# Side-chain changes in an antibody Fv directed at NATD1

The target was Protein NATD1 from the willistoni subgroup: MAKKQYPIIQEKRFFYIEIDGIRADLRYSVKDGTMIFWHTNVPEELGGQGVGKALAKVALDYALRNGLFLVIKCQFVQHYIDKYEPQYAKYLIR

The starting Fv, with its heavy (HC) and light (LC) chains each numbered sequentially, was: VH: QVQLVQSGAEVKKPGASVKVSCKVSGYDIEYANIHWVRQAPGKGLEWMGGFSGVIDYAIYAQKFQGRVTMTEDTSTDTAYMELSSLRSEDTAVYYCATLEPNYYYNINEFPWGQGTLVTVSS VL: QSVVTQPPSVSAAPGQKVTISCSGSSSNTGLLFVSWYQQLPGTAPKLLIYDNNKRASGIPDRFSGSKSGTSATLGITGLQTGDEADYYCGTLQGPPRGRVFGGGTKLTVL

Predicted starting complex, target first:
């Protein structure tokens, strides 16, 4: 069997990925030209698979594609920027 | 199959406004990111702006800020671009387009509308 | 003001390879999410490459994209007469954010 791929799906208030019925998500809101990332939830069953990093990458790229500035309230996403994508720092406000 | 179908050609006088429509079929426009790109005769592509239905947000190219409005009507799955204070330099083919993946439908299709010729002449 | 530059024209014979470049104009204008479009005469543009190097659905692998710093390249191998078209790169630019297209490159297949 070919390796399964699990898509990251966008809803109005969160991005999510579902693997074998177990869901991880990254919650956001948009206000006044700014995308606010509130919380990342990766269940223990999905730990160690890079799921949180994948959610963060898709969400941050989405904000940039839509011309949004960033407010990061989620420590996981802030750590992701600091460690892997420091170039996103110039889009942060407040 | 996702399709974008635009309204027909228009002839306008300087100072008027034009409103071009773009009907989306194949998915709900509420979950789409519709961009507008124009091309003057014999010239290259020029991005004008876009509207994201998912987050209800418009971004406009600085050149058009104050003259352009981009909206959507989710009940008819139709996007609109309105350009005001028209000049002869605004004569162009106006395209609606998708320029990035659709994360709601998990679709990597990037359809463009057929284009709408807007001619501005006295 | 970001300027994205492409050569105005390139040419090659059928079966050969060409590359088309797309360059940012300054150190402040890195290329982000580079896309490449083909526009055949009298038609709407068609996406070939997105996110620097990913082929759009249905695009043959003789089309390829790459990005390095402030420069990006579209590669076309096994040229066919049907490849004769205008080619545009597109990218995001930094704050204030917006999209920009290169000026276009006319490919002639001789």
């Amino acid at each position: 069997m070919a390796k399964k791929q699990y898509p990251i799906i966008q809803e109005k208030r969160f991005f999510y990925i579902e693997i074998d019925g177990i869901r991880a998500d990254l919650r956001y809101s948009v206000k006044d030209g700014t995308m606010i990332f509130w919380h990342t939830n990766v269940p223990e069953e999905l730990g160690g698979q890079g799921v949180g990093k994948a959610l963060a990458k898709v969400a941050l790229d989405y904000a940039l594609r839509n011309g949004l500035f960033l407010v990061i309230k989620c420590q996981f996403v802030q750590h992701y920027i600091d460690k892997y994508e420091p170039q996103y720092a110039k889009y942060l406000i407040r | 199959q996702v399709q974008l179908v635009q309204s027909g050609a228009e002839v306008k006088k300087p100072g008027a406004s034009v409103k071009v429509s773009c009907k989306v079929s194949g998915y709900d426009i509420e979950y789409a990111n519709i961009h507008w790109v124009r091309q003057a005769p014999g010239k290259g592509l020029e991005w004008m702006g876009g509207f994201s239905g998912v987050i209800d947000y418009a971004i406009y190219a600085q050149k058009f800020q104050g003259r352009v409005t981009m909206t959507e009507d989710t009940s008819t799955d139709t996007a609109y671009m309105e350009l005001s204070s028209l000049r002869s330099e605004d004569t162009a083919v106006y395209y609606c387009a998708t320029l990035e993946p659709n994360y709601y439908y998990n679709i990597n299709e990037f359809p463009w509308g057929q284009g709408t010729l807007v001619t501005v002449s006295s | 003001q970001s300027v994205v530059t492409q050569p105005p024209s390139v040419s090659a014979a059928p079966g050969q390879k060409v590359t088309i470049s797309c360059s940012g104009s300054s150190s402040n204008t890195g290329l982000l999410f580079v896309s490449w479009y083909q526009q055949l005469p009298g038609t709407a543009p068609k996406l070939l490459i997105y996110d620097n190097n990913k082929r759009a659905s249905g695009i043959p692998d003789r089309f390829s994209g790459s990005k390095s710093g402030t420069s990006a390249t579209l590669g076309i191998t096994g040229l066919q007469t049907g490849d004769e078209a205008d080619y545009y790169c597109g990218t995001l630019q930094g704050p204030p954010r917006g999209r920009v297209f290169g000026g276009g490159t006319k490919l002639t297949v001789l």

The structures and binding effects described here, however plausible, were computed rather than measured.

## Trial 1: HC p.Tyr57Phe and LC p.Arg97Thr

HC Tyr57 lay against target Gly33 and Leu68. LC Arg97 touched target Leu64, Gly67, Leu68 and Tyr91 and hydrogen-bonded to the Leu68 backbone. With phenylalanine and threonine in their places, the variant was predicted to perform on par with the parent, the best design so far, and was set aside.

Phenylalanine kept both ring contacts, whereas threonine reached only target Gly67. Neither the tyrosine hydroxyl nor the arginine's network appeared essential.

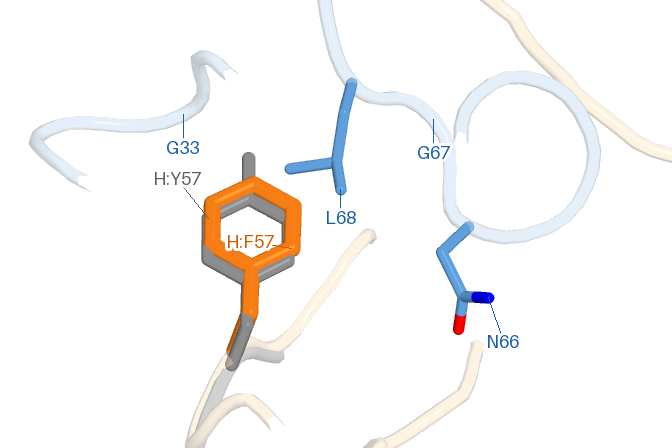
HC p.Tyr57Phe is shown near target Gly33 and Leu68, with the old side chain gray, the new one orange and target residues blue. Each close-up shows one of several predicted models, with close polar atoms joined by dashes; only those that persist from model to model count as bonds in the text.

## Trial 2: HC p.Tyr31Asp and HC p.Ile55Gln

HC Tyr31 rested on target Lys12, and HC Ile55 sat among target Val30, Tyr62, Asn66 and Leu68. In the model, the variant with aspartate and glutamine seemed to bind less strongly than the parent, which was retained.

Aspartate found no steady partner, glutamine only grazed target Val30, and HC Glu30 lost its salt bridge to target Lys12. The polar replacements probably sacrificed nonpolar packing, though their effects could not be separated.

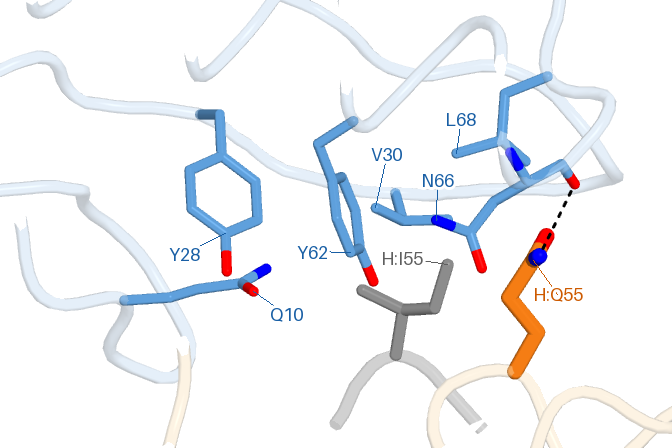
HC p.Ile55Gln is shown among target Val30, Tyr62, Asn66 and Leu68.

## Trial 3: HC p.Tyr31Phe and LC p.Arg97Tyr

Phenylalanine replaced HC Tyr31 beside target Lys12, and tyrosine replaced LC Arg97, which bonded to the target Leu68 backbone. Were these changes made, binding would be expected to stay much the same, so neither was kept.

Phenylalanine still met target Lys12, suggesting that a ring sufficed there. The new tyrosine touched only target Gly67, and the arginine's wider contacts again looked dispensable.

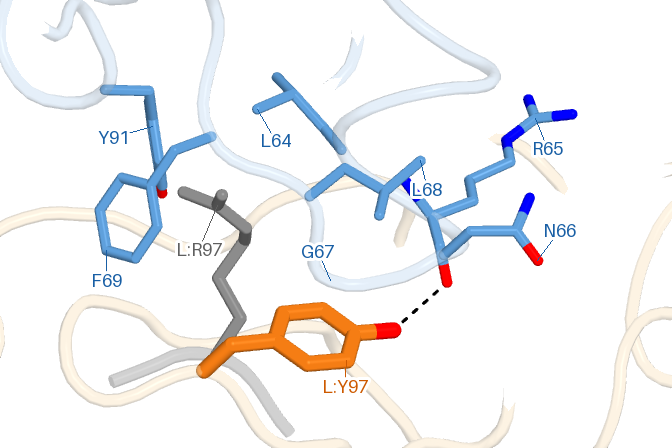
LC p.Arg97Tyr is shown near target Leu64, Gly67, Leu68 and Tyr91.

## Trial 4: HC p.Glu30Asp, HC p.Ile55His and HC p.Tyr103Leu

HC Glu30 paired with target Lys12, and HC Ile55 covered the patch around target Val30. HC Tyr103 touched target Val58 and shared a backbone hydrogen bond with target Gln10. The triple variant was computed to bind about as tightly as the parent and was not adopted.

Aspartate lost the salt bridge, while leucine kept the backbone bond and met target Phe15. Histidine stayed against target Val30 and Tyr62, hydrogen-bonding to the latter, so its ring may have supplied packing that glutamine had not.

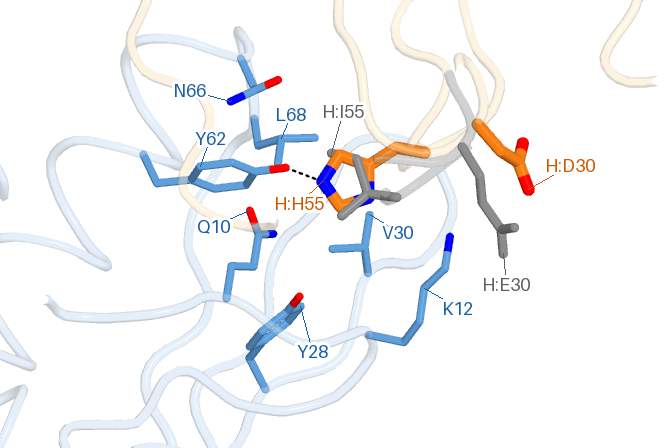
HC p.Ile55His and HC p.Glu30Asp are shown with target Lys12, Val30 and Tyr62.

## Trial 5: HC p.Ser52Glu and HC p.Tyr57Lys

Charged residues replaced HC Ser52, which hydrogen-bonded to target Tyr62, and HC Tyr57, which lay on target Gly33 and Leu68. Against the target, this variant was predicted to perform far worse than the parent and was discarded.

Glutamate pressed against target Asn66, lysine made no lasting contact, and neighboring HC Ile55 and HC Ile59 lost target Tyr62 and Gly67, respectively. Long charged side chains probably suited this uncharged surface poorly.

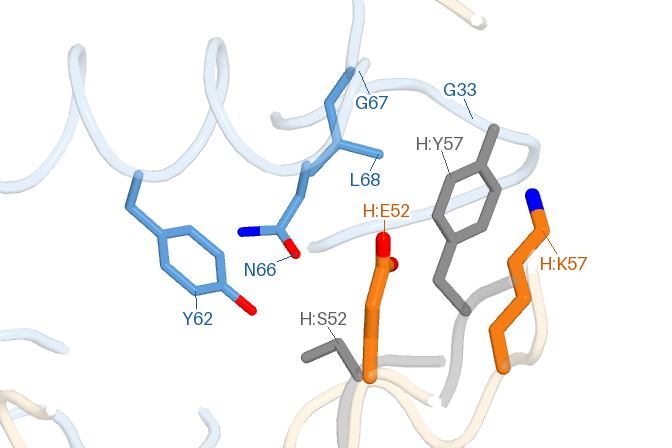
HC p.Tyr57Lys and HC p.Ser52Glu are shown with target Gly33, Tyr62, Asn66 and Leu68.

## Trial 6: HC p.Ser52Thr and LC p.Gly94Pro

HC Ser52, the partner of target Tyr62, became threonine, and LC Gly94, which skimmed target Tyr91, became proline. Modelled binding seemed about as strong as the parent's, and the parent stood.

Threonine touched target Tyr62 and hydrogen-bonded to Asn66, while proline met target Lys90 and Tyr91. Losses elsewhere, including the contact between HC Ile55 and target Tyr62, may have offset these additions.

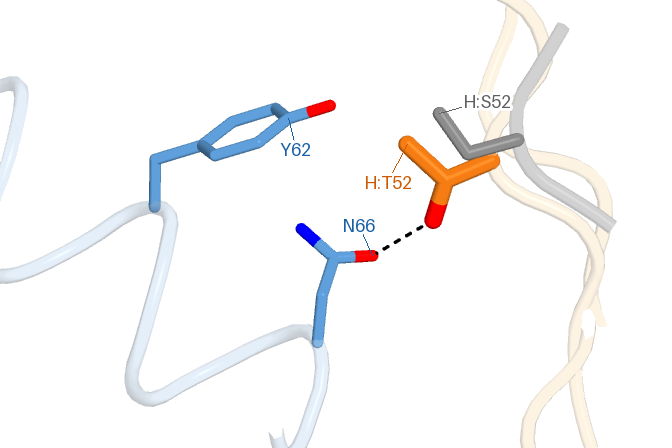
HC p.Ser52Thr is shown beside target Tyr62 and Asn66.

## Trial 7: HC p.Ser52Ala, HC p.Asn106Gln and LC p.Gly30Asp

HC Ser52 bonded to target Tyr62, HC Asn106 rested on target Pro7, and LC Gly30 had no steady partner. With alanine, glutamine and aspartate substituted, binding would be expected to improve. This variant became the parent.

Aspartate formed a salt bridge with target Lys90 and a hydrogen bond with Tyr91. The longer glutamine kept target Pro7 and bonded to the Ile8 backbone. These links plausibly outweighed the lost serine bond, although no change was tested alone.

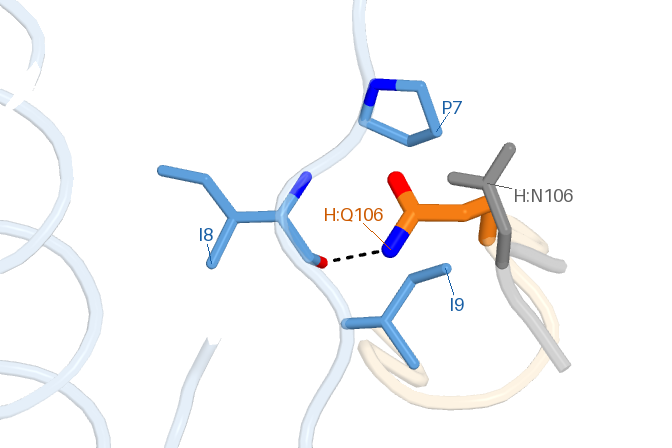
HC p.Asn106Gln is shown beside target Pro7, Ile8 and Ile9.

## Trial 8: HC p.Val54Phe and HC p.Tyr103Phe

Phenylalanine replaced both HC Val54, which touched target Gln10 and Lys12, and HC Tyr103, which now touched target Val58 and hydrogen-bonded to Arg65. Predicted affinity was close to the parent's, and neither change was kept.

HC Phe54 spread across target Gln10, Glu11 and Lys12, but HC Phe103 lost the hydrogen bond and only brushed target Val58 and Tyr62. Gain and loss may have cancelled.

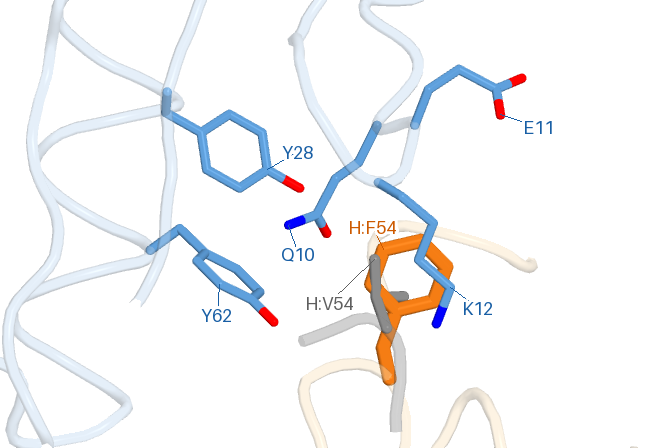
HC p.Val54Phe is shown beside target Gln10, Glu11 and Lys12.

## Trial 9: HC p.Tyr103Arg, HC p.Gln106Trp and LC p.Arg97Gly

HC Tyr103 engaged target Val58 and Arg65, HC Gln106 target Pro7 and Ile8, and LC Arg97 target Gly67 and Tyr91. With arginine, tryptophan and glycine there, the variant performed on par with the parent in the prediction and was set aside.

Arginine kept target Val58, tryptophan covered target Gln5 through Pro7, and glycine scarcely reached the target. The indole's broad surface perhaps compensated for lost hydrogen bonds.

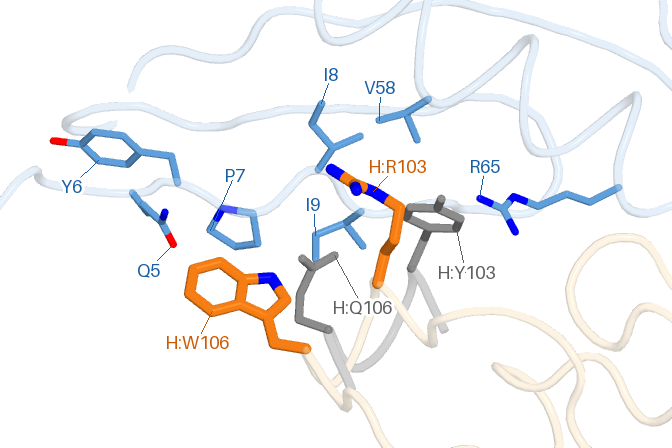
HC p.Tyr103Arg and HC p.Gln106Trp are shown with target Gln5, Tyr6, Pro7 and Val58.

## Trial 10: HC p.Tyr57Ser and LC p.Asp30Glu

Serine replaced the HC Tyr57 ring on target Gly33 and Leu68, and glutamate replaced LC Asp30, the partner of target Lys90 and Tyr91. The variant seemed, by computation, to bind less strongly than the parent and was dropped.

Neither new residue held a steady contact. Serine was probably too small to replace the ring, and glutamate's disengagement suggested that the LC site needed a particular length as well as charge.

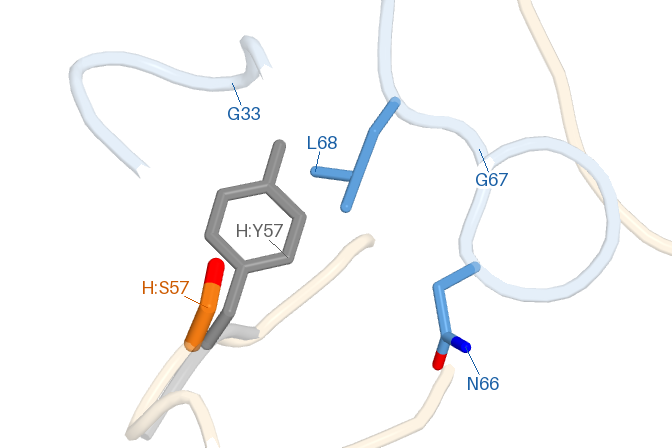
HC p.Tyr57Ser is shown near target Gly33 and Leu68.

## Trial 11: HC p.Tyr31Thr and HC p.Ala52Lys

In this parent, HC Tyr31 lightly touched target Glu11 and Lys12, as HC Ala52 did target Tyr62 and Asn66. If threonine and lysine were introduced, binding would be expected to suffer, so the parent remained.

Lysine hydrogen-bonded to target Asn66, but threonine lost contact, packing on target Lys12 diminished, and LC Asp30 lost its bond to target Tyr91. Accommodating the long lysine, or losing the ring, may have shifted the interface.

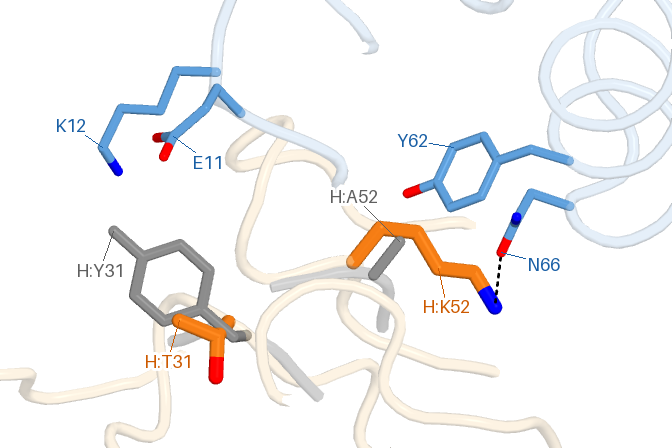
HC p.Ala52Lys and HC p.Tyr31Thr are shown with target Glu11, Lys12, Tyr62 and Asn66.

## Trial 12: HC p.Ile55Asp, LC p.Leu32Phe and LC p.Phe33Gly

HC Ile55 nestled against target Tyr28, Val30 and Tyr62, LC Leu32 against target Tyr91, and LC Phe33 against target Asp61 and Arg65. The variant bearing aspartate, phenylalanine and glycine was predicted to bind far less tightly than the parent and was discarded.

It could not be placed reliably on the target, leaving its contacts unknown. A charge on a hydrophobic patch and removal of the LC Phe33 ring were both plausible causes.

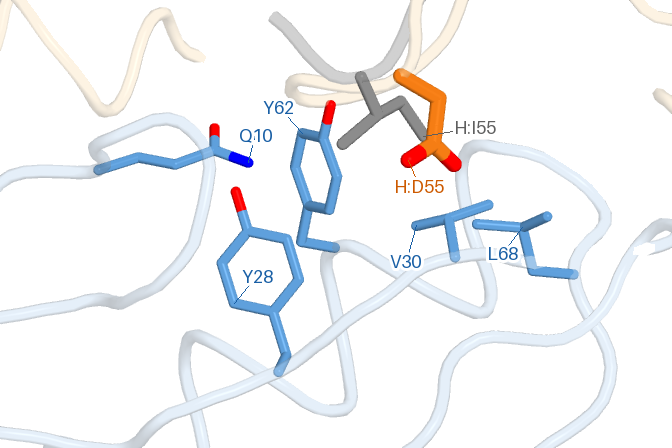
HC p.Ile55Asp is overlaid on the parent's pose near target Tyr28, Val30 and Tyr62.

## Trial 13: HC p.Asn33Tyr and HC p.Tyr104Phe

HC Asn33 hydrogen-bonded to target Asn66, while HC Tyr104 skimmed target Ile9 through Glu11. With tyrosine and phenylalanine substituted, predicted performance against the target was worse than the parent's, and both changes were dropped.

Tyrosine lay against target Asn66 without the hydrogen bond, and phenylalanine remained as peripheral as its predecessor. Loss of the pairing between two amides was the likelier explanation.

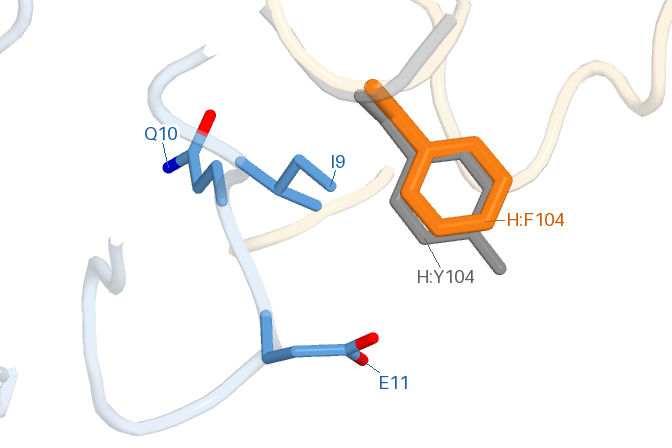
HC p.Tyr104Phe is shown near target Ile9, Gln10 and Glu11.

## Trial 14: HC p.Glu100Pro and HC p.Tyr103Leu

Proline replaced HC Glu100, which grazed target Arg65 and Asn66, and leucine replaced HC Tyr103, which engaged target Val58 and Arg65. The modelled variant seemed to bind about as strongly as the parent and was not adopted.

Proline stayed marginal, while leucine met target Phe15 and Val58. The tyrosine's hydrogen bond to target Arg65 thus appeared replaceable.

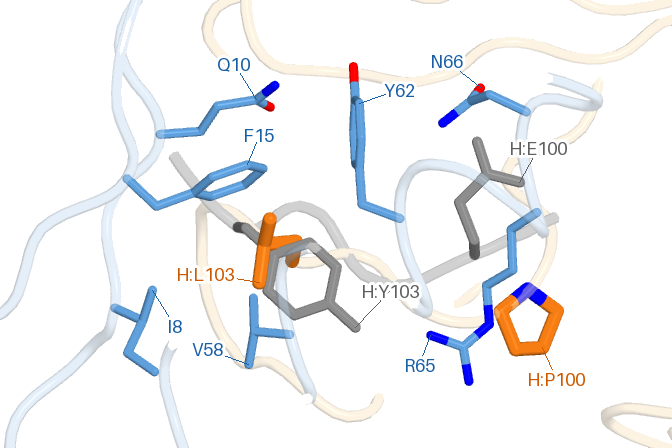
HC p.Tyr103Leu and HC p.Glu100Pro are shown with target Phe15, Val58 and Arg65.

## Trial 15: HC p.Val54His and LC p.Asp30Tyr

HC Val54 touched target Gln10 and Lys12, and LC Asp30 held target Lys90 and Tyr91. Were histidine and tyrosine substituted, binding would be compromised, according to the prediction. The parent was kept.

Histidine touched target Gln10 and Glu11 and bonded to the Gln10 backbone, but tyrosine found no stable partner. As with glutamate earlier, losing the aspartate's polar links was the probable cost.

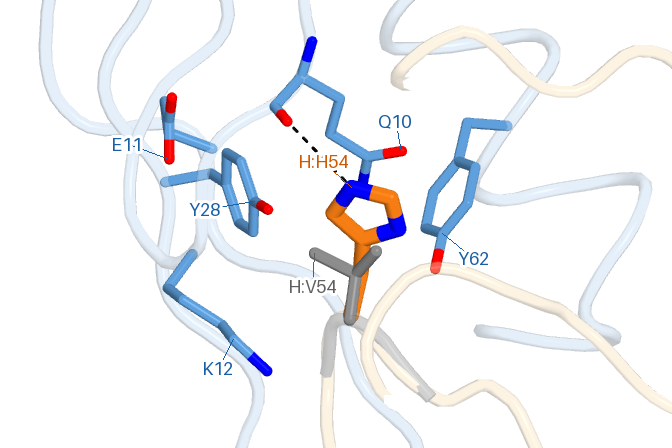
HC p.Val54His is shown beside target Gln10, Glu11 and Lys12.

## Trial 16: HC p.Ile59Arg and LC p.Leu92Val

Arginine replaced HC Ile59 beside target Gly67, and valine replaced LC Leu92 beside target Leu64. The variant was computed to bind more tightly than the parent and succeeded it.

Arginine kept target Gly67 and hydrogen-bonded to the Asn66 backbone. Valine met target Arg65, while LC Leu32 took up target Leu64. The new bond, the repacking or both apparently outweighed loss of the salt bridge between HC Glu30 and target Lys12.

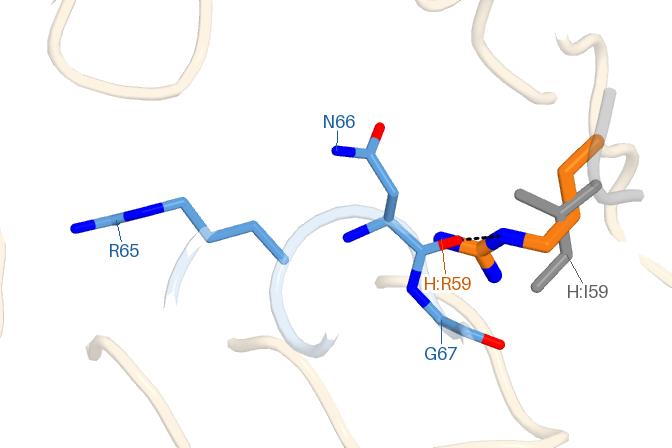
HC p.Ile59Arg is shown beside target Arg65, Asn66 and Gly67.

## Trial 17: HC p.Tyr103Ser and HC p.Tyr104Lys

HC Tyr103 and HC Tyr104 rested on target Val58 and Ile9, respectively. With serine and lysine in their places, the variant was predicted to outperform the parent, and both changes were kept.

Each new residue preserved the old contact and formed a backbone-to-backbone hydrogen bond with target Ile8, and serine added a further bond to that backbone. HC Tyr31 also gained a bond to target Glu11. Shedding two rings may have let the loop settle closer to the target's main chain.

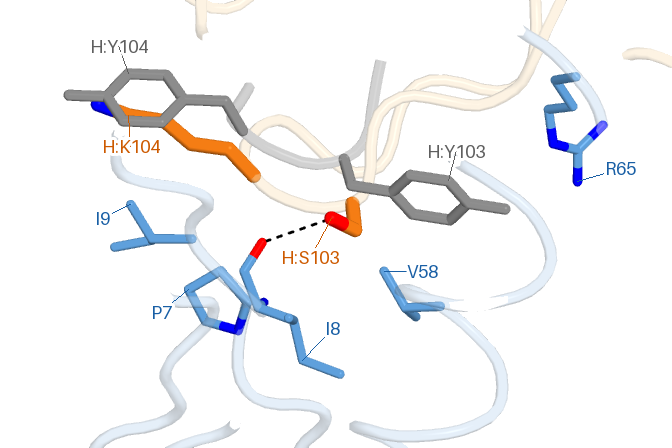
HC p.Tyr103Ser and HC p.Tyr104Lys are shown with target Ile8, Ile9 and Val58.

## The resulting design

The best design came from trial 17. It carried HC p.Ser52Ala, p.Ile59Arg, p.Tyr103Ser, p.Tyr104Lys and p.Asn106Gln, together with LC p.Gly30Asp and p.Leu92Val. Its predicted binding was far better than that of the starting Fv, and its interface was modelled with confidence.

Its sequence was: VH: QVQLVQSGAEVKKPGASVKVSCKVSGYDIEYANIHWVRQAPGKGLEWMGGFAGVIDYARYAQKFQGRVTMTEDTSTDTAYMELSSLRSEDTAVYYCATLEPNSKYQINEFPWGQGTLVTVSS VL: QSVVTQPPSVSAAPGQKVTISCSGSSSNTDLLFVSWYQQLPGTAPKLLIYDNNKRASGIPDRFSGSKSGTSATLGITGLQTGDEADYYCGTVQGPPRGRVFGGGTKLTVL

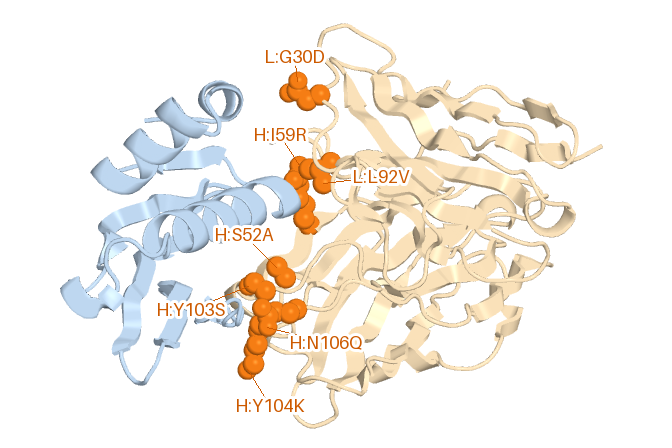
The whole final complex is shown with the target pale blue, the binder pale orange and side chains that differ from the start as orange spheres.

## What the predictions favored

Because changes always came in groups, preferences at single positions remained inferences. Around the target helix bearing Arg65 and Asn66, the predictions favored packing combined with well-placed polar groups. LC Phe33 and LC Val92 lay against target Arg65, and LC Asp51 paired with its charge. HC Asn33 hydrogen-bonded to target Asn66, and HC Arg59 to that residue's backbone. Nearby, the preferred residues were a small one at HC 52, isoleucine or histidine at HC 55 against target Val30 and Tyr62, and an aromatic ring at HC 57 against target Leu68.

On the flanks, the predictions favored the short aspartate at LC 30 for target Lys90 and Tyr91, a ring at HC 31, and HC Ser103 with HC Lys104 along the target Ile8 backbone. LC 97 tolerated very different side chains, and the salt bridge to target Lys12 appeared expendable.

The changes to avoid were those that accompanied weaker predicted binding: long charged residues at HC 52, glutamine or aspartate at HC 55, tyrosine at HC 33, larger replacements for LC Asp30, and loss of the rings at HC 31, HC 57 or LC 33.